# Mutating a nanobody against the truncated hemoglobin GlbO

The target was GlbO, a group 2 truncated hemoglobin from Actinomycetota.

Target sequence: MPSDPNSFYDAVGGADTFHRIVSRFYEQVADDEILRPLYPDDDMEGAETRLRMFLEQYWGGPRTYSDQRGHPRLRMRHNPFRIGPLERDAWLRCMHTAVAEIDGSTLDDEHRKALLDYLEMAAQSMMNSPF

Starting nanobody, numbered sequentially along the chain: EVQLVESGGGLVQAGGSLRLSCAASGFGSMPHLTTWYRQAPGKEREWVAAITFPSRAQYADSVKGRFTISRDNSKNTVYLQMNSLKPEDTAVYYCNVLGLKYFNDPSYYWGQGTQVTVSS

Backbone model:
Amino acid sequence: MPSDPNSFYDAVGGADTFHRIVSRFYEQVADDEILRPLYPDDDMEGAETRLRMFLEQYWGGPRTYSDQRGHPRLRMRHNPFRIGPLERDAWLRCMHTAVAEIDGSTLDDEHRKALLDYLEMAAQSMMNSPF
Amino acid sequence: EVQLVESGGGLVQAGGSLRLSCAASGFGSMPHLTTWYRQAPGKEREWVAAITFPSRAQYADSVKGRFTISRDNSKNTVYLQMNSLKPEDTAVYYCNVLGLKYFNDPSYYWGQGTQVTVSS
């Protein structure tokens, strides 16, 4: 009987969990006065799909994101938006709310902390304005 | 501006070793996933190894026990130590980096590749 390493992705419920987190995050973004202007009007579904696939791959799931990306996204790679503490906090609030909806039987305390710690580091690193 | 620079490729005899480097700049201190791929002439691009946060390195079956991936976070550099090289390892090796650089879209980057040639 084969013995597989326990990936983070599989341990937290795989595709269903990441779908729920990212879908709930984007539901909040759609109505958030601080975040909404930072997202393209004509590609919200695409943005949601790309973030989900990225997080799945980052945490040990399918490699679909890298397999589908042959070239850098020029427009998104040169994002001109100012991201300060206000935007960081709004982003984290939406993420924390989304992660909180996943119950402990699916996302236990250890994995929940790891995921939230990463999201906090990511939000901080995406800031480009001190004010 | 984000840049990835691979280095360390070259010509080596079968059984030899090479160490590839993937140096990333422009990401700041954000954790990112780094993956090595390779592509031989006329073949599809093949996944080789990845260093995955928060757990550990993963390898394709064809390189397990011979290749080791590692990270030096102080230099934002990922290494691929390739030992016991075989002619079948001949390929251009590419690094790929994924991270959240932009609020509204995840980012990925590919290096230009470094040639590894293993002669019998």

Every structure and binding outcome here was computed, and nothing was measured in the lab.

## 1. T52N

T52, in the nanobody's CDR2 loop, only grazed target Y58. Changing it to asparagine was predicted to improve binding greatly, and this became the best design so far. N52 lay against target Y58 and hydrogen-bonded to its backbone, while binder R56 picked up target F8 and binder Y102 left target N79. The longer amide side chain probably reached a backbone partner that threonine could not.

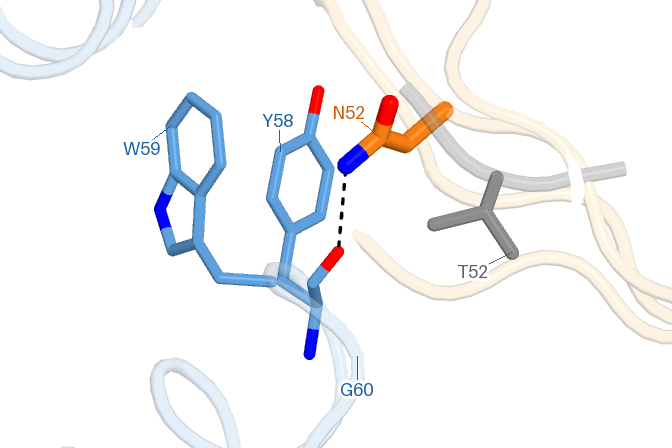
T52N beside target Y58, W59 and G60, with the old side chain in gray, the new one in orange and target residues in blue. These views use one predicted model apiece and draw its polar contacts as dashes; some don't hold up in repeat predictions, and the text doesn't count them.

## 2. Y102R

In CDR3, Y102 had only light contact with target H78 and M126. With arginine there, the design ranked about the same and was not kept. R102 hydrogen-bonded to the backbone of target N79 and F81 and touched F131. Those bonds may only have repaid the cost of pulling a flexible, charged side chain out of water.

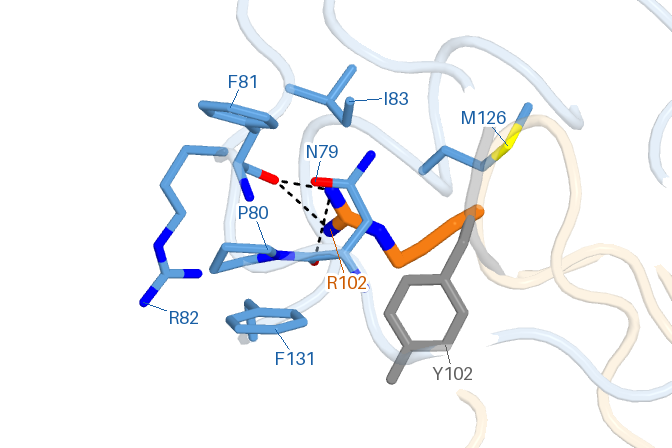
Y102R near target N79, F81 and F131.

## 3. L33A/F53D/L100F/P106E

Binder L33 had rested on target Q57 and Y58, and binder F53 on target M121. L100 sat among target L51, F54, W91 and M126, and P106 against target R50, F54 and Y65. Together, the mutations ranked worse and were dropped.

A33 lost target Q57 and D53 lost target M121. F100 traded target W91 for Y118 and A122, and E106 put a charge beside target L51 and F54. A poorer match to this hydrophobic surface likely outweighed new hydrogen bonds elsewhere.

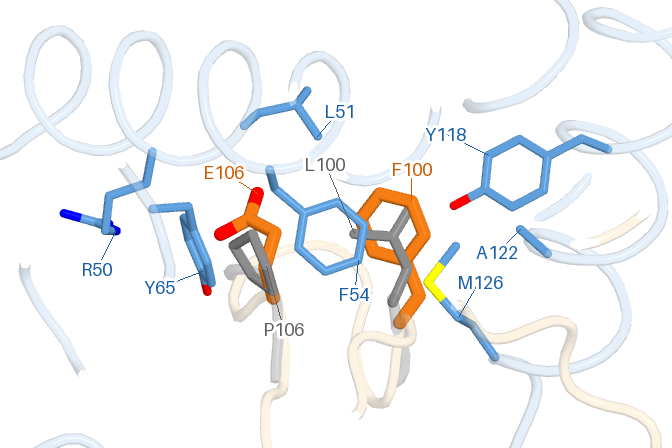
L100F and P106E with target R50, L51, F54, Y65 and M126.

## 4. H32I/N52L/Q58L/F103V

H32 brushed target Y58, while binder N52 and Q58 bonded to the target backbone at Y58 and G60, respectively. F103 filled a pocket lined by target L35, L38, I83, E87, W91 and M126. This set was predicted to impair binding severely and was discarded. The complex could not be modelled reliably. Removing polar side chains and shrinking the pocket residue are both plausible causes.

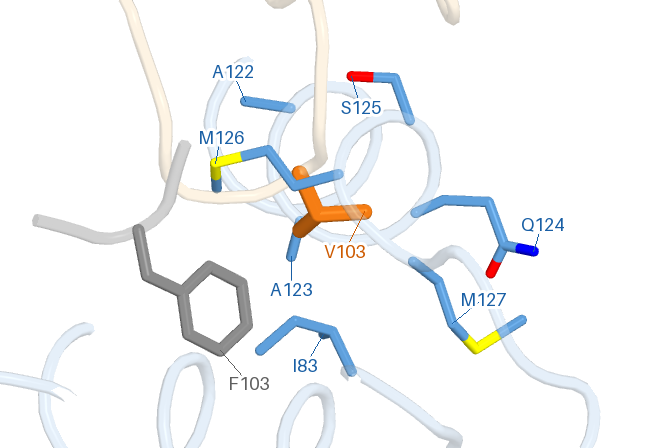
F103V laid onto the earlier design's pose, near target I83, S125 and M126.

## 5. P31F/R56K/Q58K/Y108D

P31 nestled against target Y118, M121 and A122, and R56 touched target F8. Binder Q58 bonded to the backbone of target G60, and Y108 leaned on target Y65 and R69. The design ranked far worse and was set aside.

F31 made a backbone hydrogen bond to target Y58 in place of proline's packing, K56 had no lasting partner, and K58 moved to target D4. D108 formed a salt bridge with target R69, apparently too little to offset the losses.

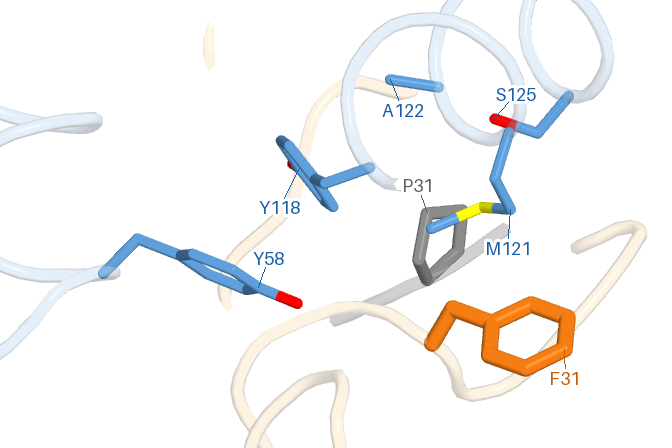
P31F with target Y58, Y118, M121 and A122.

## 6. N104D

N104 hydrogen-bonded to the backbone of target L38 and lay against Y39. Aspartate was predicted to impair binding sharply, so asparagine stayed. No trustworthy binding geometry emerged. Aspartate has nearly the same shape but cannot donate a hydrogen bond to a backbone carbonyl, which may have mattered in this arrangement of the loop.

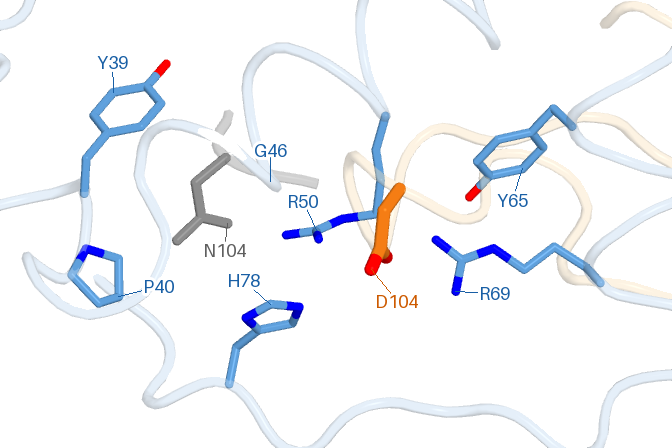
N104D laid onto the earlier design's pose, near target Y39, P40 and R50.

## 7. L33V/N52G/G99D/Y108F

L33 contacted target Q57 and Y58, N52 held the backbone of target Y58, G99 skimmed target F54, and Y108 met target Y65 and R69. The combination ranked far worse and was rejected. Its placement on the target was too uncertain to read contacts from. Glycine could not keep the side-chain bond gained in design 1, and D99 may have brought a charge too near an aromatic ring.

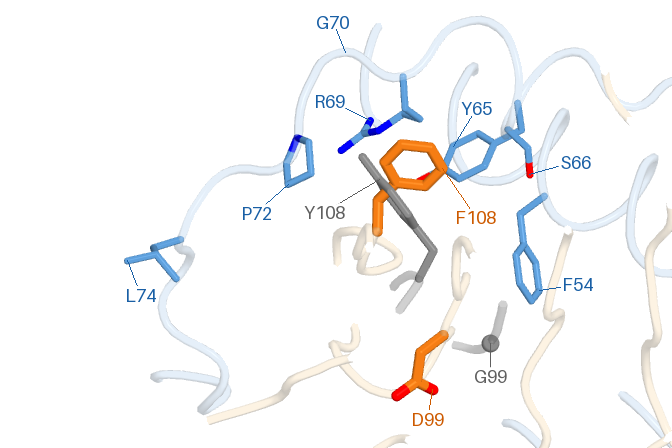
Y108F and G99D with target F54, Y65, S66 and R69.

## 8. L100I

L100 fitted among target L51, F54, W91 and M126. Its isomer isoleucine ranked far worse, and leucine remained. I100 still touched target F54 and M126 but no longer reached L51 or W91. Branching closer to the backbone probably suited this recess less well, despite the similar hydrophobicity.

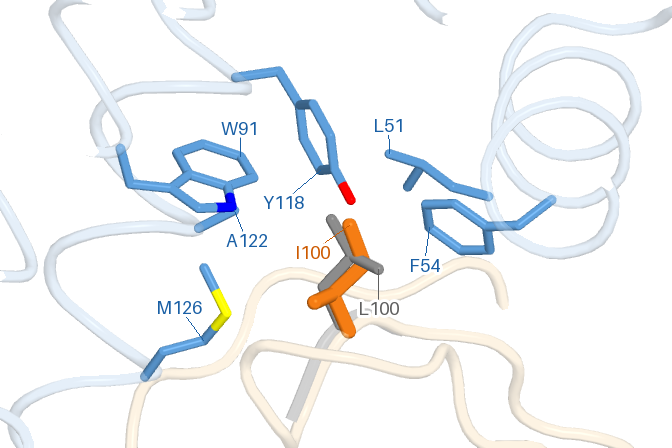
L100I among target L51, F54, W91 and M126.

## 9. N52R/Y102R/N104D/Y108E

N52 and N104 bonded to the target backbone at Y58 and L38, respectively. Y102 sat loosely by target H78 and M126, and Y108 rested on target Y65 and R69. Making all four charged was predicted to improve binding, and the result became the best design so far.

The nanobody shifted on the target. R52 kept the bond to target Y58, touched W59 and formed a salt bridge with D4. R102 bonded to the backbone of target F81. D104 paired with target R50, despite the like charge of target D43 nearby, and E108 paired with target R69 while hydrogen-bonding to S66.

Complementary charges likely helped, though no single mutation can take the credit. N104D had ranked far worse alone, so its effect seemed to depend on the accompanying mutations and the shifted pose.

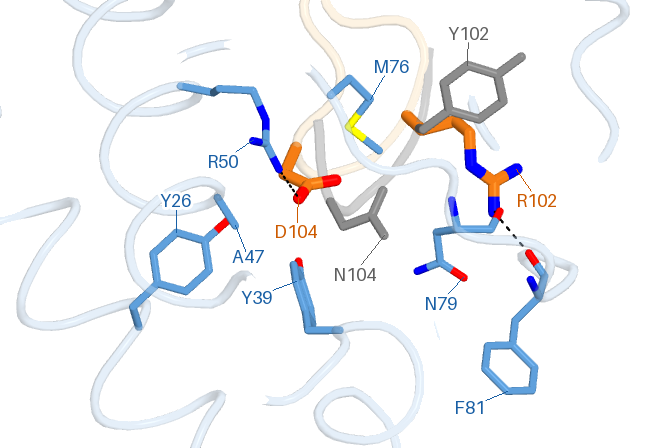
N104D and Y102R with target Y39, A47, R50 and F81.

## 10. E108D

The newly installed E108 engaged target S66 and R69. Shortening it to aspartate ranked worse, so glutamate was retained. D108 merely lay against target Y65, and binder W47 and Q58 lost their holds on target D4 and P5. Since the charge was unchanged, reach was the likely difference.

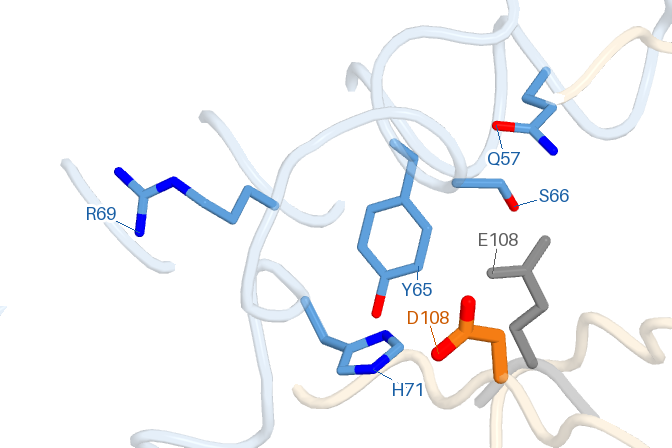
E108D beside target Y65, S66 and R69.

## 11. F27L/L100Y/D105Y/S107M

F27 had no stable target contact, and L100 occupied its recess by target L51, F54, W91 and M126. D105 touched target M76, and S107 grazed target Y65. These mutations were predicted to impair binding and were left behind.

L27 stayed unengaged, Y105 and M107 both met target M76, and Y100 lost target W91. A poor fit at position 100 would agree with designs 3 and 8, but it was not isolated here.

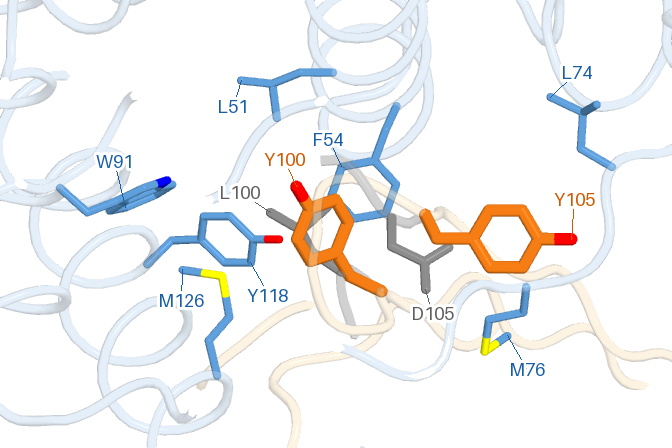
L100Y and D105Y with target L51, F54, M76 and W91.

## 12. R52Y/D105Y

R52 linked target D4 with the backbone of target Y58, while D105 lay on target M76. With tyrosine at both positions, the design ranked far worse and was dropped. Y52 rested on target Y58, W59 and G60 without the salt bridge or hydrogen bond, whereas Y105 kept target M76. That suggests position 52 was the main cause.

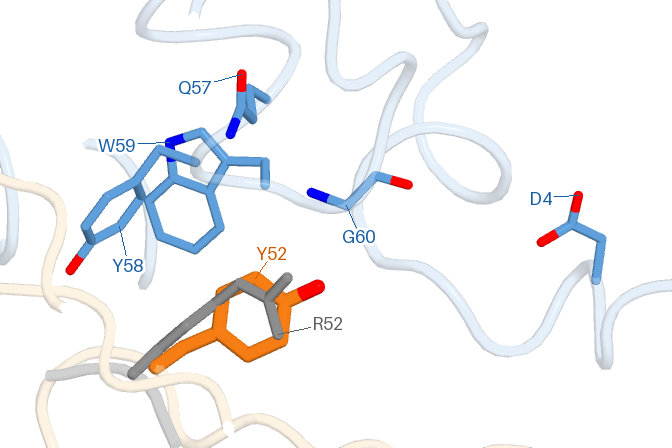
R52Y with target D4, Y58, W59 and G60.

## 13. S29L/H32Q/R102Y/P106A

S29 lightly touched target M121 and S125, as H32 did target Y58. R102 bonded to the backbone of target F81, and P106 sat against target R50, F54 and Y65. Predicted binding was essentially unchanged, and the best design so far stood.

L29 had no steady partner, Q32 reached target F131, and Y102 met target M76 and P80. A106 lost target R50 but added a backbone bond to R69. Binder P31 also slipped off target Y118 and A122, so gains and losses may have cancelled.

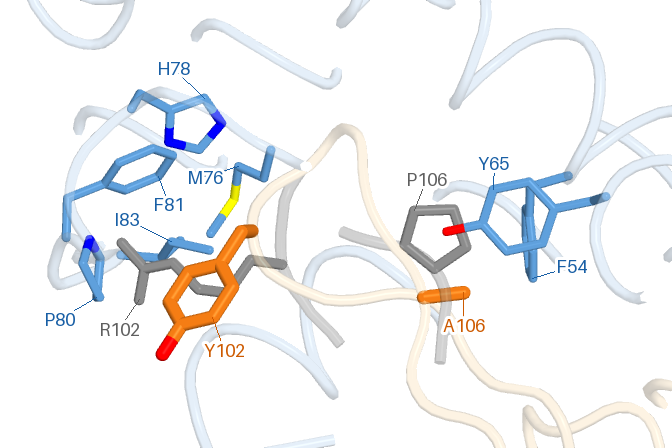
R102Y and P106A with target F54, Y65, M76, P80 and F81.

## 14. H32Q/S107V

H32 and S107 made only glancing contact with target Y58 and Y65, respectively. This pair ranked better and became the best design so far. Both new side chains remained just as peripheral, although binder framework residues Y37, R45 and W110 gained contact with target M1. The local contacts did not explain the gain, and an indirect effect on loop shape is only a possibility.

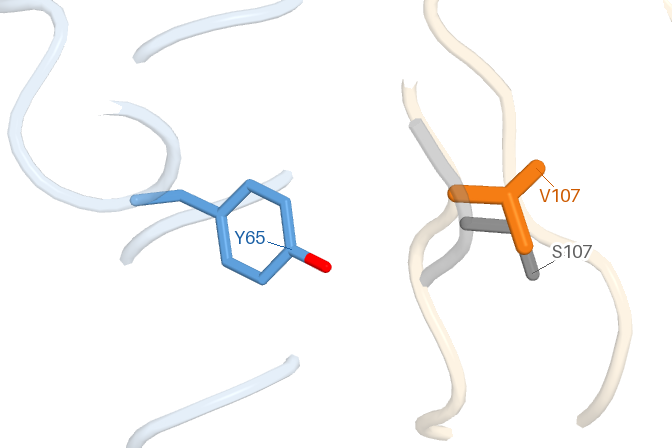
S107V next to target Y65.

## 15. F53L/R56I

F53 covered target D117, Y118 and M121, while R56 hovered near target F8, E110 and A114. The design ranked about level with the best design so far and was not adopted. L53 lost target D117, but I56 settled onto target F8 as other contacts rearranged. The added hydrophobic contact may have compensated for the smaller residue at 53.

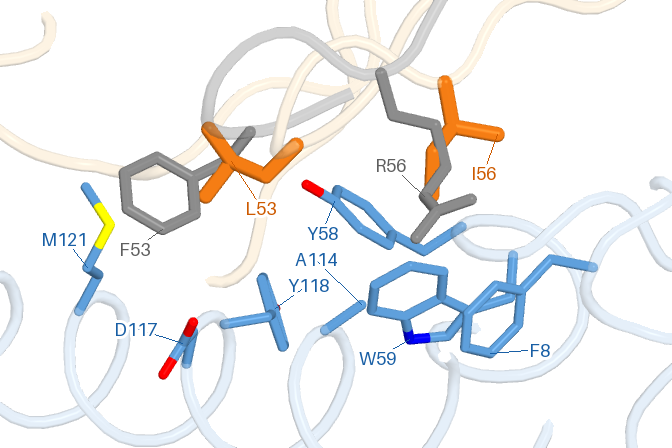
F53L and R56I with target F8, D117, Y118 and M121.

## 16. L33E/A50Q/F53N/E108D

L33 lay on target Y58, A50 had no regular partner, and F53 covered target D117, Y118 and M121. E108 by now formed salt bridges with target R63 and R69 and a hydrogen bond with S66. The set was predicted to impair binding and was not kept.

In a shifted pose, E33 paired with target R63, which Q50 only brushed, and D108 kept just target R69. Binder N53 and P31 both left the patch around target Y118 and M121. The new salt bridge probably could not make up for that lost packing.

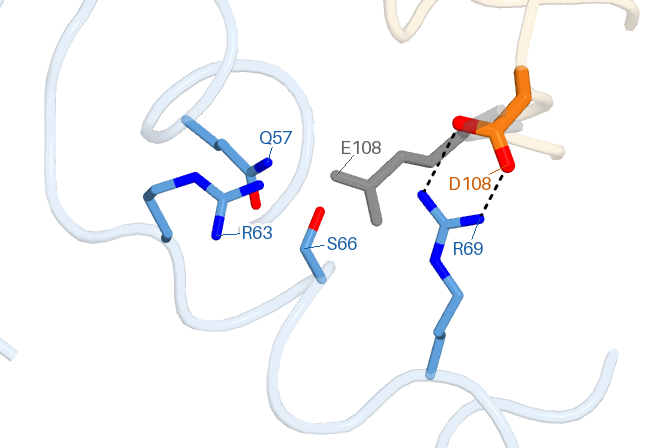
E108D with target Q57, R63, S66 and R69.

## 17. D105E

D105 rested against target M76. Lengthening it to glutamate left the ranking much the same, so aspartate stayed. E105 touched the same methionine, and with no salt bridge involved, extra reach seemed to offer nothing.

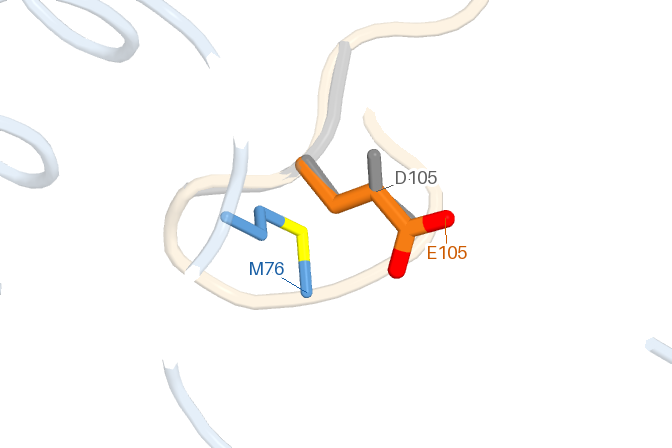
D105E beside target M76.

## 18. F53L

F53 spanned target D117, Y118 and M121, and its backbone bonded to target Y58. Leucine on its own ranked far worse and was rejected. L53 lost target D117, and the interface loosened elsewhere: binder P31, Q58 and L98 lost target A122, N6 and Y58, respectively. The aromatic ring may have helped seat the neighboring loops. Comparison with design 15 suggests that R56I had masked the cost of removing it.

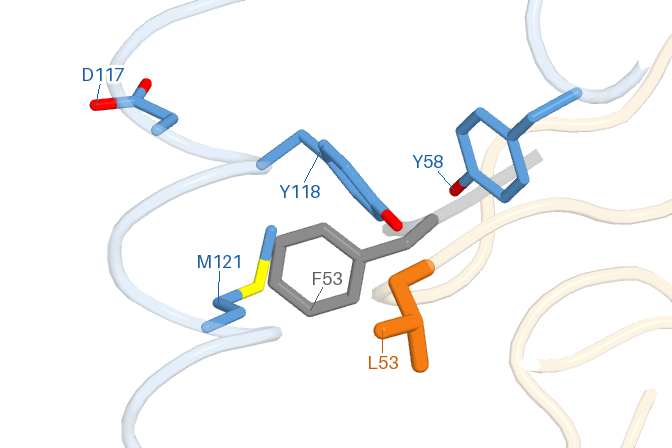
F53L with target Y58, D117, Y118 and M121.

## What GlbO wants from a binder

Design 14 was the best overall. It carried H32Q/T52R/Y102R/N104D/S107V/Y108E, ranked far better than the starting nanobody and had a confidently predicted interface.

Final sequence: EVQLVESGGGLVQAGGSLRLSCAASGFGSMPQLTTWYRQAPGKEREWVAAIRFPSRAQYADSVKGRFTISRDNSKNTVYLQMNSLKPEDTAVYYCNVLGLKRFDDPVEYWGQGTQVTVSS

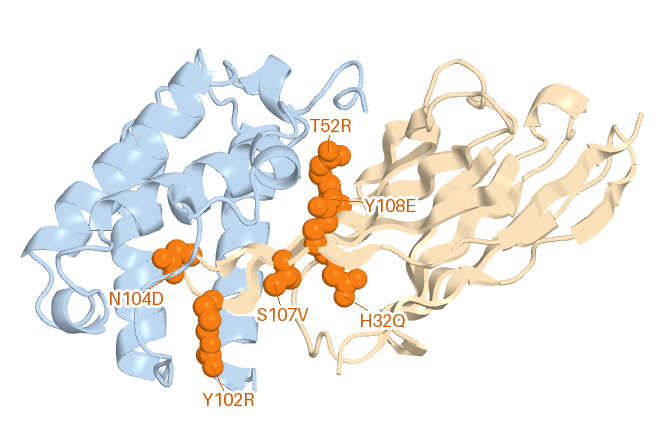
The final complex, with the target in pale blue, the binder in pale orange and the side chains that differ from the start as orange spheres.

The predictions favored a closely fitted hydrophobic center. Binder position 100 preferred leucine against target L51, F54 and M126, and position 53 preferred phenylalanine over target D117, Y118 and M121. Binder P31 shared the latter patch, L98 lay on target F54 and Y58, and F103 filled the pocket around target L38, I83 and W91, though none of these three was mutated alone.

Around that center, the predictions favored polar side chains long enough to reach their partners. Binder position 52 did best with a hydrogen-bond donor for the backbone of target Y58, and arginine also reached target D4. Glutamate outranked aspartate at 108, facing target R63, S66 and R69. Aspartate at 104 suited target R50 only alongside the other charged mutations. Positions 102 and 105 were more forgiving.

The changes to avoid, by these predictions, were reshaping binder L100, shrinking F53 without compensation, removing the backbone bond made by position 52, and shortening E108.